# Mutations in a minibinder against a ring-hydroxylating dioxygenase beta subunit

The target was ring-hydroxylating dioxygenase subunit beta from Pseudomonadota.

Target sequence: MRVLKERVEAFLYEEGELADRHAYSEWLALWAEDGRYWLPCNDDDAAPENHVALIYENYTGLEDRVRRLSTGYAHTQSPQTRVVRVIGNIRVAEIGEGLVEAKSVFNITAFRRNVMENFAARVVHHLRPIGGGFKIVRKTVYLVNNDGYMNNMTFLI

Starting minibinder sequence: MRRKLLKAMKRFYRENGMPVAVDVWGDGEIRAVVRHNDENSYFYSRDDEDLVEQMEEFAREVKQ

Backbone model:
């Protein structure tokens, strides 16, 4: 368990650094081809909103997101968002089918166009161990302070 | 924040039973994702009404 937790922690810190640096191709390479990326809505007061998400993507959708962030569509959002995140409260469990579940908390500071914003989230990764490392099979991000579906897609969470 | 878009997405889910994700890119382009039978279908527009029309057409097609 301690060795597994240390390996998972290293992986989460690497993913976070890649996201903060906008290393889009390297970040995408962490994903399994059967991966799913999901940001559900946080509105606790409206049941219909639990069925609407901010992000729900398979691998093809992830490729499209990376491409858009890398291309001229992202340039209309200049300057690029400066991002740093702290990842903590990491809990690791082995689950069925040889998968590893990592629960964590992200605290993200983002700065763009002279506006500083903070994003806090509980995050669940489902990881497939492979060759001493991992591939992401599912990443679920529960944003705490997001009341709506709409966000500005200028960086990776 | 696009309140009309969120309302339209909730209505789409309510009427069709298909989970929806929607995000707005920094240049105003909107992407919607509709999940049906464990598959994702993607729709793009800069206009809320056009986006909803694309999604409704998909929903009509898969119900046949």
């Amino acid at each position: 368990m301690r060795v597994l937790k240390e390996r998972v922690e290293a992986f989460l810190y690497e993913e976070g650094e890649l996201a903060d640096r906008h290393a889009y191709s390297e970040w995408l390479a962490l994903w399994a081809e059967d991966g799913r990326y999901w940001l559900p809505c946080n509105d606790d007061d409206a049941a219909p909103e639990n069925h609407v998400a901010l992000i729900y993507e398979n691998y093809t959708g992830l490729e499209d997101r990376v491409r858009r962030l890398s291309t001229g569509y992202a340039h209309t959002q200049s300057p690029q968002t400066r991002v740093v995140r702290v990842i903590g409260n990491i809990r690791v469990a082995e689950i069925g089918e040889g998968l590893v579940e990592a629960k964590s908390v992200f605290n993200i500071t983002a700065f763009r166009r002279n506006v500083m914003e903070n994003f806090a989230a509980r995050v669940v990764h489902h990881l497939r161990p492979i060759g001493g490392g991992f591939k992401i099979v599912r990443k679920t991000v529960y944003l705490v302070n997001n009341d709506g579906y709409m966000n500005n897609m200028t960086f990776l969470i | 924040m696009r309140r009309k878009l969120l309302k339209a997405m909730k209505r789409f889910y309510r009427e069709n039973g298909m989970p929806v994700a929607v995000d707005v890119w920094g240049d105003g382009e909107i992407r919607a994702v509709v999940r049906h039978n464990d598959e994702n279908s993607y729709f793009y527009s800069r206009d809320d009404e056009d986006l909803v029309e694309q999604m409704e057409e998909f929903a009509r097609e898969v119900k046949q």

All structures were computer models, and effects on binding were predicted from them rather than measured.

## 1. N40L

N40L altered strand 3 of the starting binder, which had no reliable placement on the target. For predicted binding, the mutation was beneficial. L40 packed against target Y56, E57 and N58, suggesting that a nonpolar side chain suited this patch better than an amide. This mutant became the working design.

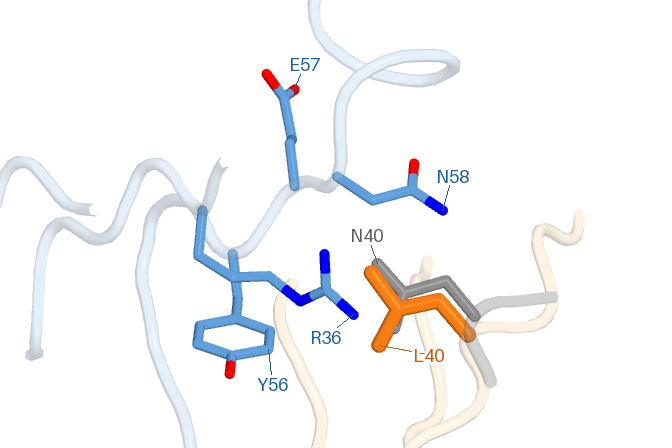
N40L near target Y56, E57 and N58, with the old side chain gray, the new one orange and target residues blue. Here and below, any dashes link polar atoms that lie close in one sampled model; some don't hold up in repeat predictions, and the text doesn't count them.

## 2. A21L+R35M

Binder A21 in strand 1 lay against target A53, I55 and Y56, and binder R35 in strand 2 against the same tyrosine. The A21L+R35M variant was predicted to bind far worse and could not be placed reliably. Leucine may have crowded the alanine site, although neither mutation was tested alone.

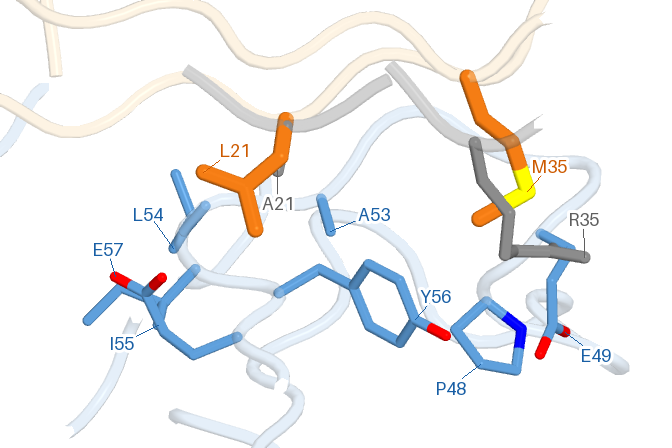
A21L+R35M near target A53, I55 and Y56.

## 3. Y13K+R35M

Binder Y13 in helix 1 grazed target H51, while binder R35 rested on target Y56. With Y13K+R35M, the predicted hold on the target loosened. No dependable complex emerged to show whether losing the aromatic ring or the arginine mattered more.

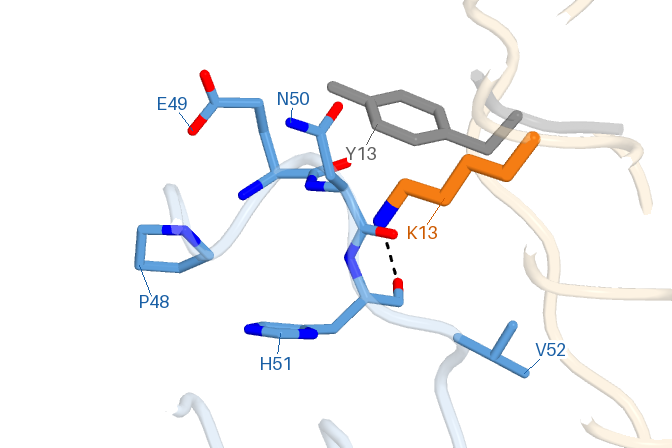
Y13K near target N50, H51 and V52.

## 4. V22A+V24Q

In binder strand 1, V22 formed a backbone hydrogen bond with target A53, and V24 brushed target N152. Predicted binding improved with V22A+V24Q, and both mutations were carried forward. Both positions kept their contacts, while binder M1 gained packing against target L54 and binder D23 lost a like-charge approach to target E57. The strand may have settled more comfortably.

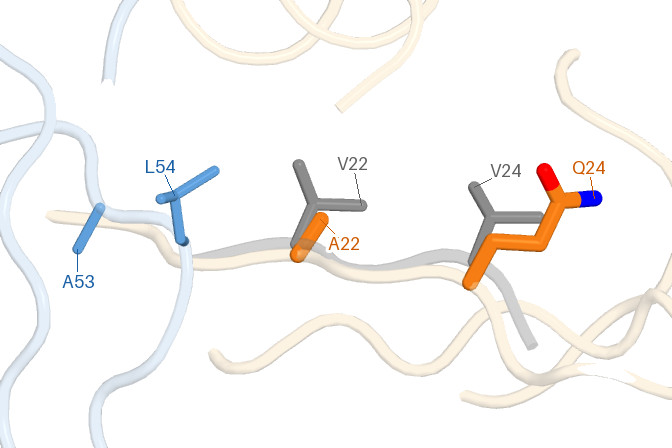
V22A+V24Q near target A53 and L54.

## 5. R2F

Binder R2 in helix 1 made marginal contact with target Y149. Predicted affinity for the R2F variant went down. F2 packed against target L54, Y149 and N151, but binder M1 lost its contact with L54, so the ring may have displaced a useful neighbor.

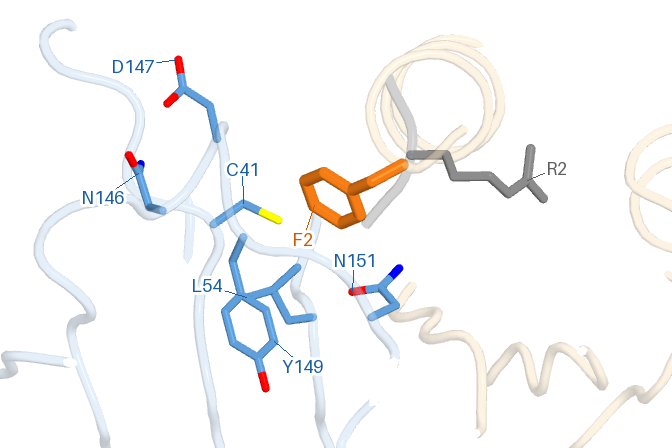
R2F near target L54, Y149 and N151.

## 6. R2F+Y42W

Binder R2 grazed target Y149; binder Y42 in strand 3 hydrogen-bonded to target N58, including its backbone, and covered target G61. As far as predicted binding went, R2F+Y42W was detrimental. F2 found no stable partner, and W42 lay on target E57 and G61 without those hydrogen bonds. New packing at target V52 and N151 apparently did not offset the losses, which included binder M1 on target L54 and binder L40 on target E57.

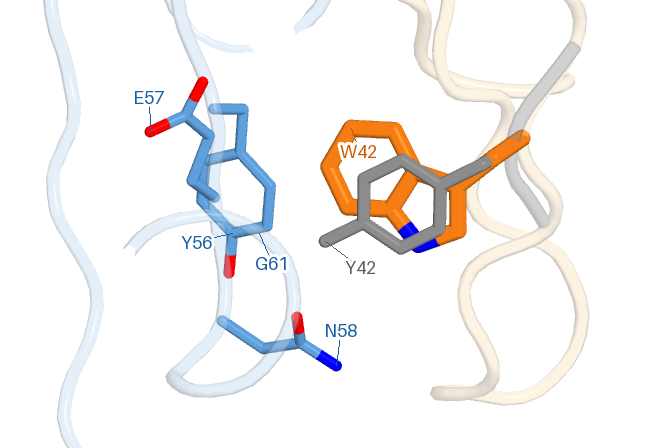
Y42W near target E57, N58 and G61.

## 7. L40N

L40N reverted the binder leucine that lay across target Y56, E57 and N58. The modelled interface bound worse. N40 only skimmed target N58, and binder Y42 lost its packing against target G61, supporting a role for leucine as a nonpolar anchor.

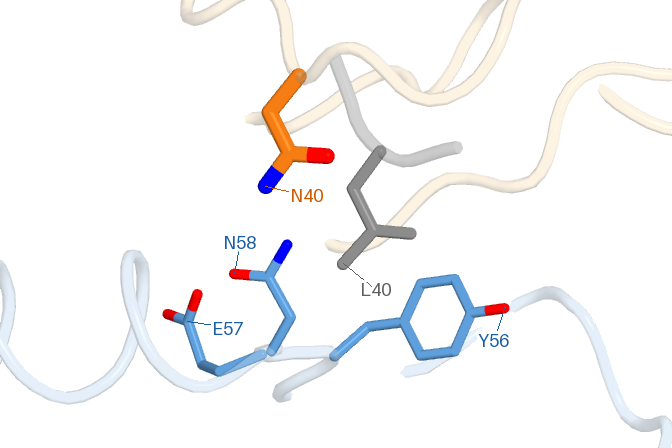
L40N near target Y56, E57 and N58.

## 8. Y42N+Y44A

In binder strand 3, Y42 engaged target N58 and G61, while Y44 lightly touched target D64 and R68. With Y42N+Y44A, the predicted hold was essentially unchanged, and the mutant was not adopted. Neither new residue made a lasting contact, and binder R31 traded its salt bridge to target E57 for packing against target R68. The tyrosines appeared dispensable in this background.

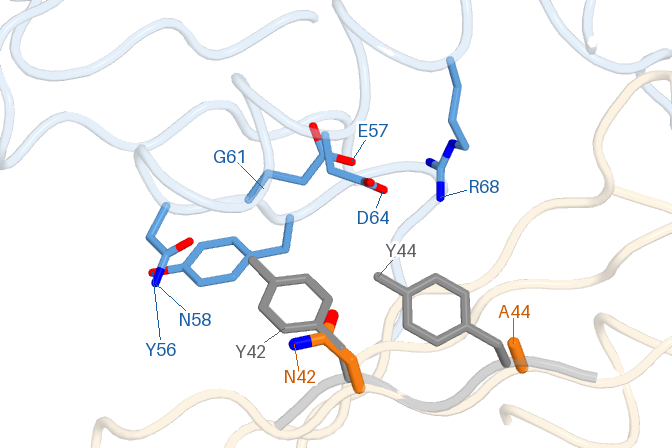
Y42N+Y44A near target N58, G61, D64 and R68.

## 9. A21F+E29W

Binder A21 nestled against target A53, I55 and Y56, and binder E29 in strand 2 formed a salt bridge with target R68. Computed binding deteriorated sharply with A21F+E29W, leaving no credible binding mode. Excess bulk at position 21, loss of the charge pair, or both could have been responsible.

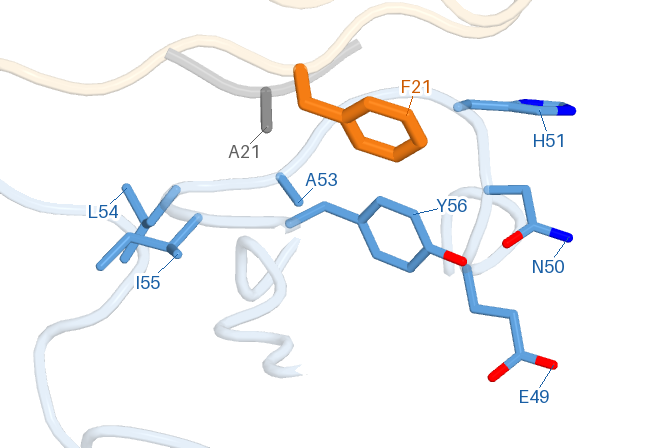
A21F near target A53, I55 and Y56.

## 10. A21K+R35D

Binder A21 contacted target A53, I55 and Y56, and binder R35 both packed against and hydrogen-bonded to that tyrosine. Predicted affinity for A21K+R35D fell steeply, and the binder's position became uncertain. Burying lysine in a small nonpolar site would probably be costly, and aspartate lacks arginine's reach and reverses its charge.

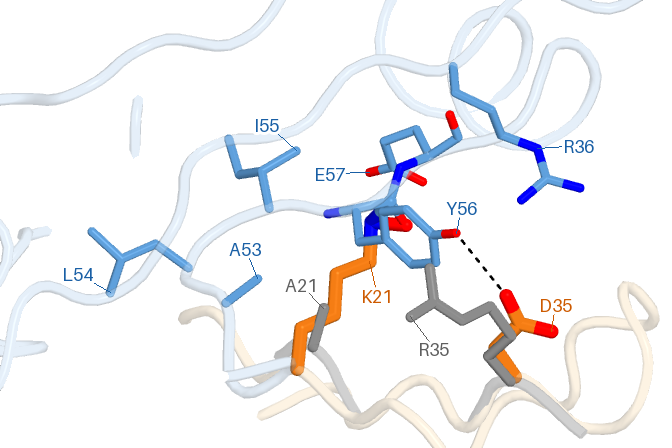
A21K+R35D near target A53, I55, Y56 and E57.

## 11. R31N+Y42Q

Binder R31 in strand 2 formed salt bridges with target E57 and D64, close to the like-charged target R65; binder Y42 engaged target N58 and G61. For predicted binding, R31N+Y42Q was roughly neutral, and the working design was retained. N31 only brushed target E57, and Q42 target G61. Relief of charge repulsion may have balanced the lost interactions.

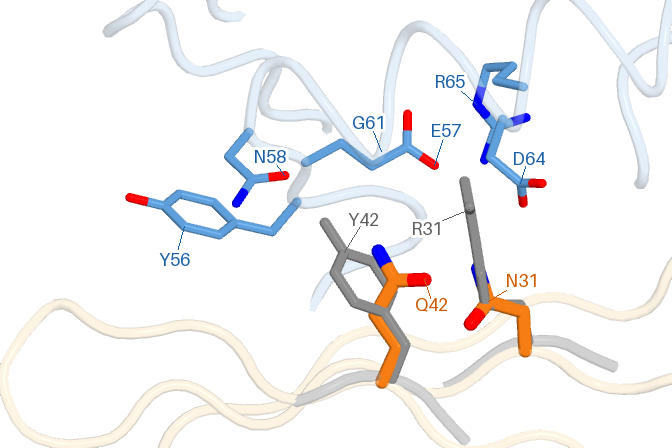
R31N+Y42Q near target E57, G61, D64 and R65.

## 12. K10A+A22I

Binder K10 in helix 1 skimmed target D43 and V52, and binder A22 paired with the backbone of target A53. The K10A+A22I variant was predicted to bind far worse, with no well-defined interface. Branched isoleucine may have obstructed backbone pairing, although losing the lysine could also have contributed.

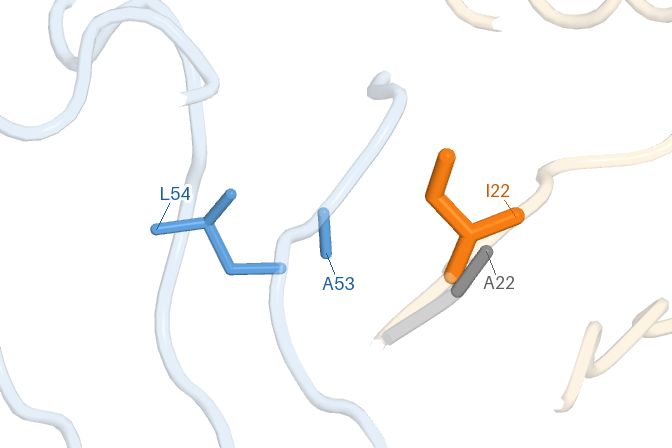
A22I near target A53 and L54.

## 13. R31K+Y42W

Binder R31 bridged target E57 and D64, while binder Y42 contacted target N58 and G61. With R31K+Y42W, the predicted hold tightened, and both mutations entered the working design. K31 preserved the salt bridges, still near target R65, and W42 covered target T60 and G61, where glycine plausibly left room for a broad ring. Binder A22 gained a backbone hydrogen bond to target L54, and binder D23 and Q24 packed against target I55 and N152, respectively. Neither mutation could be credited alone.

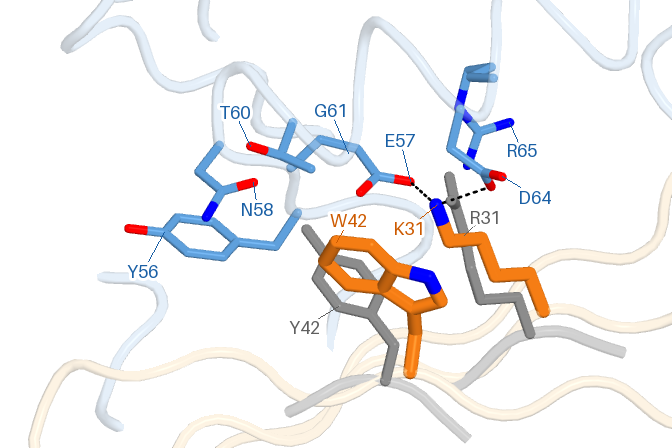
R31K+Y42W near target E57, T60, G61 and D64.

## 14. R2F

R2F was applied to the updated working design, in which binder R2 packed against target Y149. Predicted binding deteriorated. F2 contacted target L54 and the stretch from D147 to M150, so its broader packing did not explain the decline.

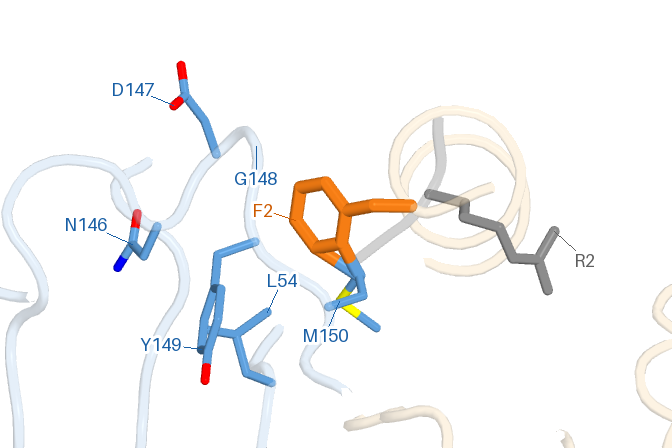
R2F near target L54, D147, Y149 and M150.

## 15. Y13N+D23Y

Binder Y13 lightly touched target E49 through V52; binder D23 in strand 1 lay against target I55 and formed a salt bridge with target R65. Predicted affinity for Y13N+D23Y dropped sharply, and no reliable placement remained. Replacing a compact charge partner with a bulky ring was a plausible cause, though it was not separated from Y13N.

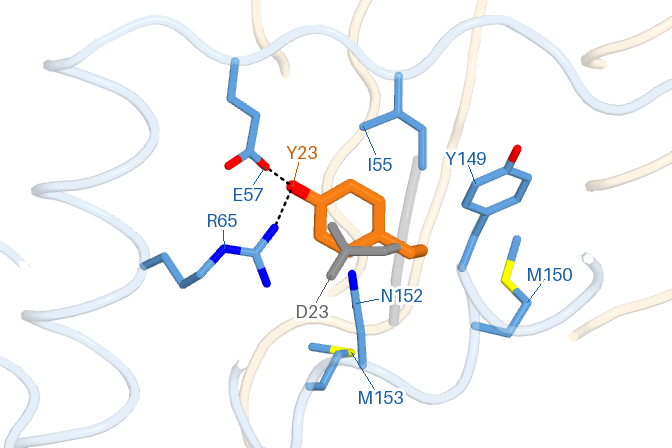
D23Y near target I55 and R65.

## 16. A22E

Binder A22 shared backbone hydrogen bonds with target A53 and L54. For modelled binding, A22E was strongly detrimental. Only the bond to A53 survived, and binder K31 no longer sat close to target R65. A longer, charged side chain probably fitted poorly where the backbones met, outweighing any relief of repulsion.

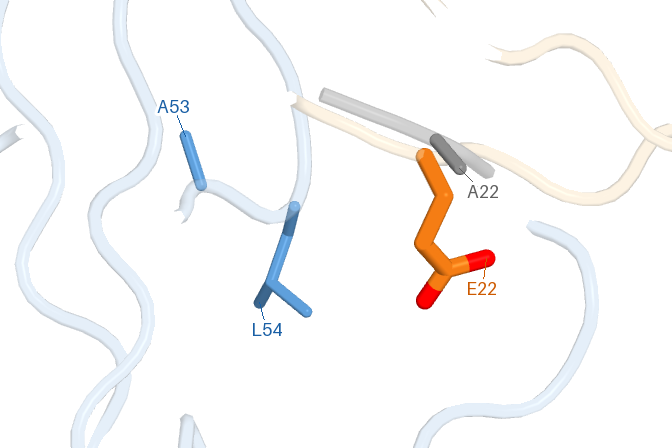
A22E near target A53 and L54.

## 17. A22V

A22V restored the starting valine where the binder paired with target A53 and L54. This variant was predicted to bind worse. The backbone bond to L54 disappeared, and binder M1 exchanged packing against that residue for a backbone bond to target M150. This single reversion suggested that alanine's small size helped the strands pair.

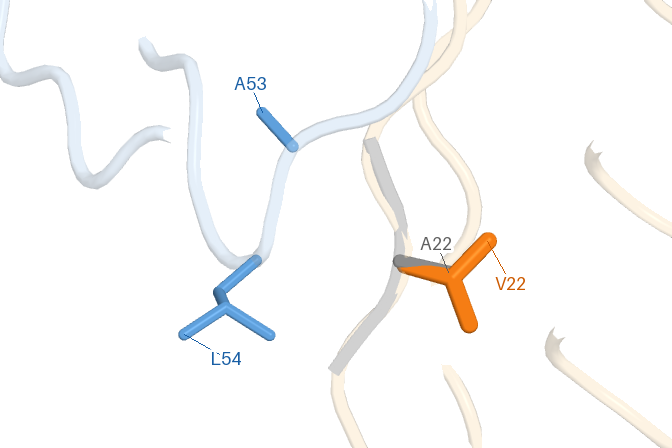
A22V near target A53 and L54.

## 18. W25F

Binder W25 in strand 1 rested against target R65 and R68, and its backbone hydrogen-bonded to target N152. With W25F, the predicted hold tightened, and the mutation was kept. F25 retained these contacts and added target L69, suggesting that the smaller ring fitted more snugly against the helix.

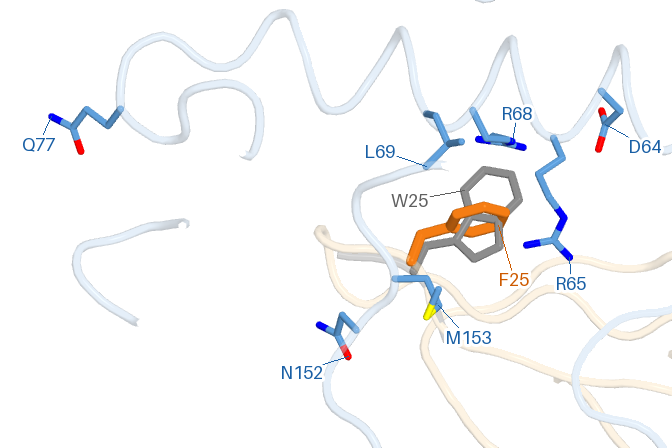
W25F near target R65, R68, L69 and N152.

## Final design and target preferences

The best design carried V22A+V24Q+W25F+R31K+N40L+Y42W. It had a confidently modelled interface and was predicted to bind far better than the starting binder.

Final sequence: MRRKLLKAMKRFYRENGMPVAADQFGDGEIKAVVRHNDELSWFYSRDDEDLVEQMEEFAREVKQ

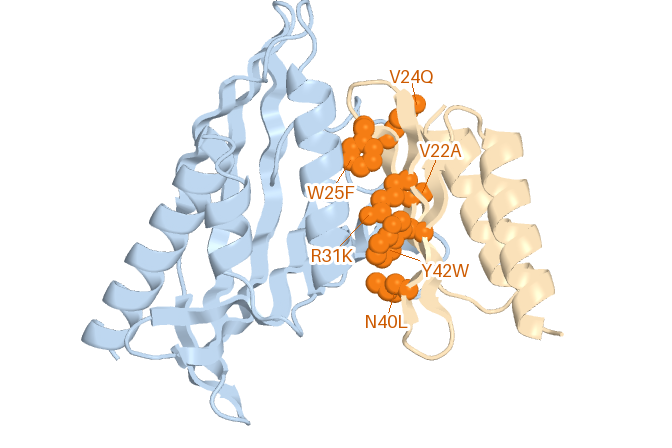
The final complex, with the target pale blue, the binder pale orange and side chains that differ from the start as orange spheres.

The predictions favored a binder strand that paired closely with the target backbone: binder V20 and A22 bonded to target H51, A53 and L54, and binder Q24 and G26 to target M153. Alanine was preferred to valine and especially glutamate at binder position 22. Position 21 probably also needed to stay small, although larger residues there were tested only alongside other mutations.

Around this strand, the models favored fitted nonpolar side chains, with binder L40 against target Y56 through N58 and binder F25 against target R65, R68 and L69. Binder K31 and W42 were favored together, though small polar replacements at these positions had been tolerated earlier. Salt bridges joined binder K10 to target D43, binder D23 to target R65, binder E29 to target R68, and binder K31 to target E57 and D64.

The predictions disfavored bulk or charge where the strands met, as well as phenylalanine at binder position 2, even when it added contacts. Every mutant that replaced binder K10, Y13, D23, E29 or R35 also had weaker predicted binding, which argued for keeping these residues, although none was changed alone.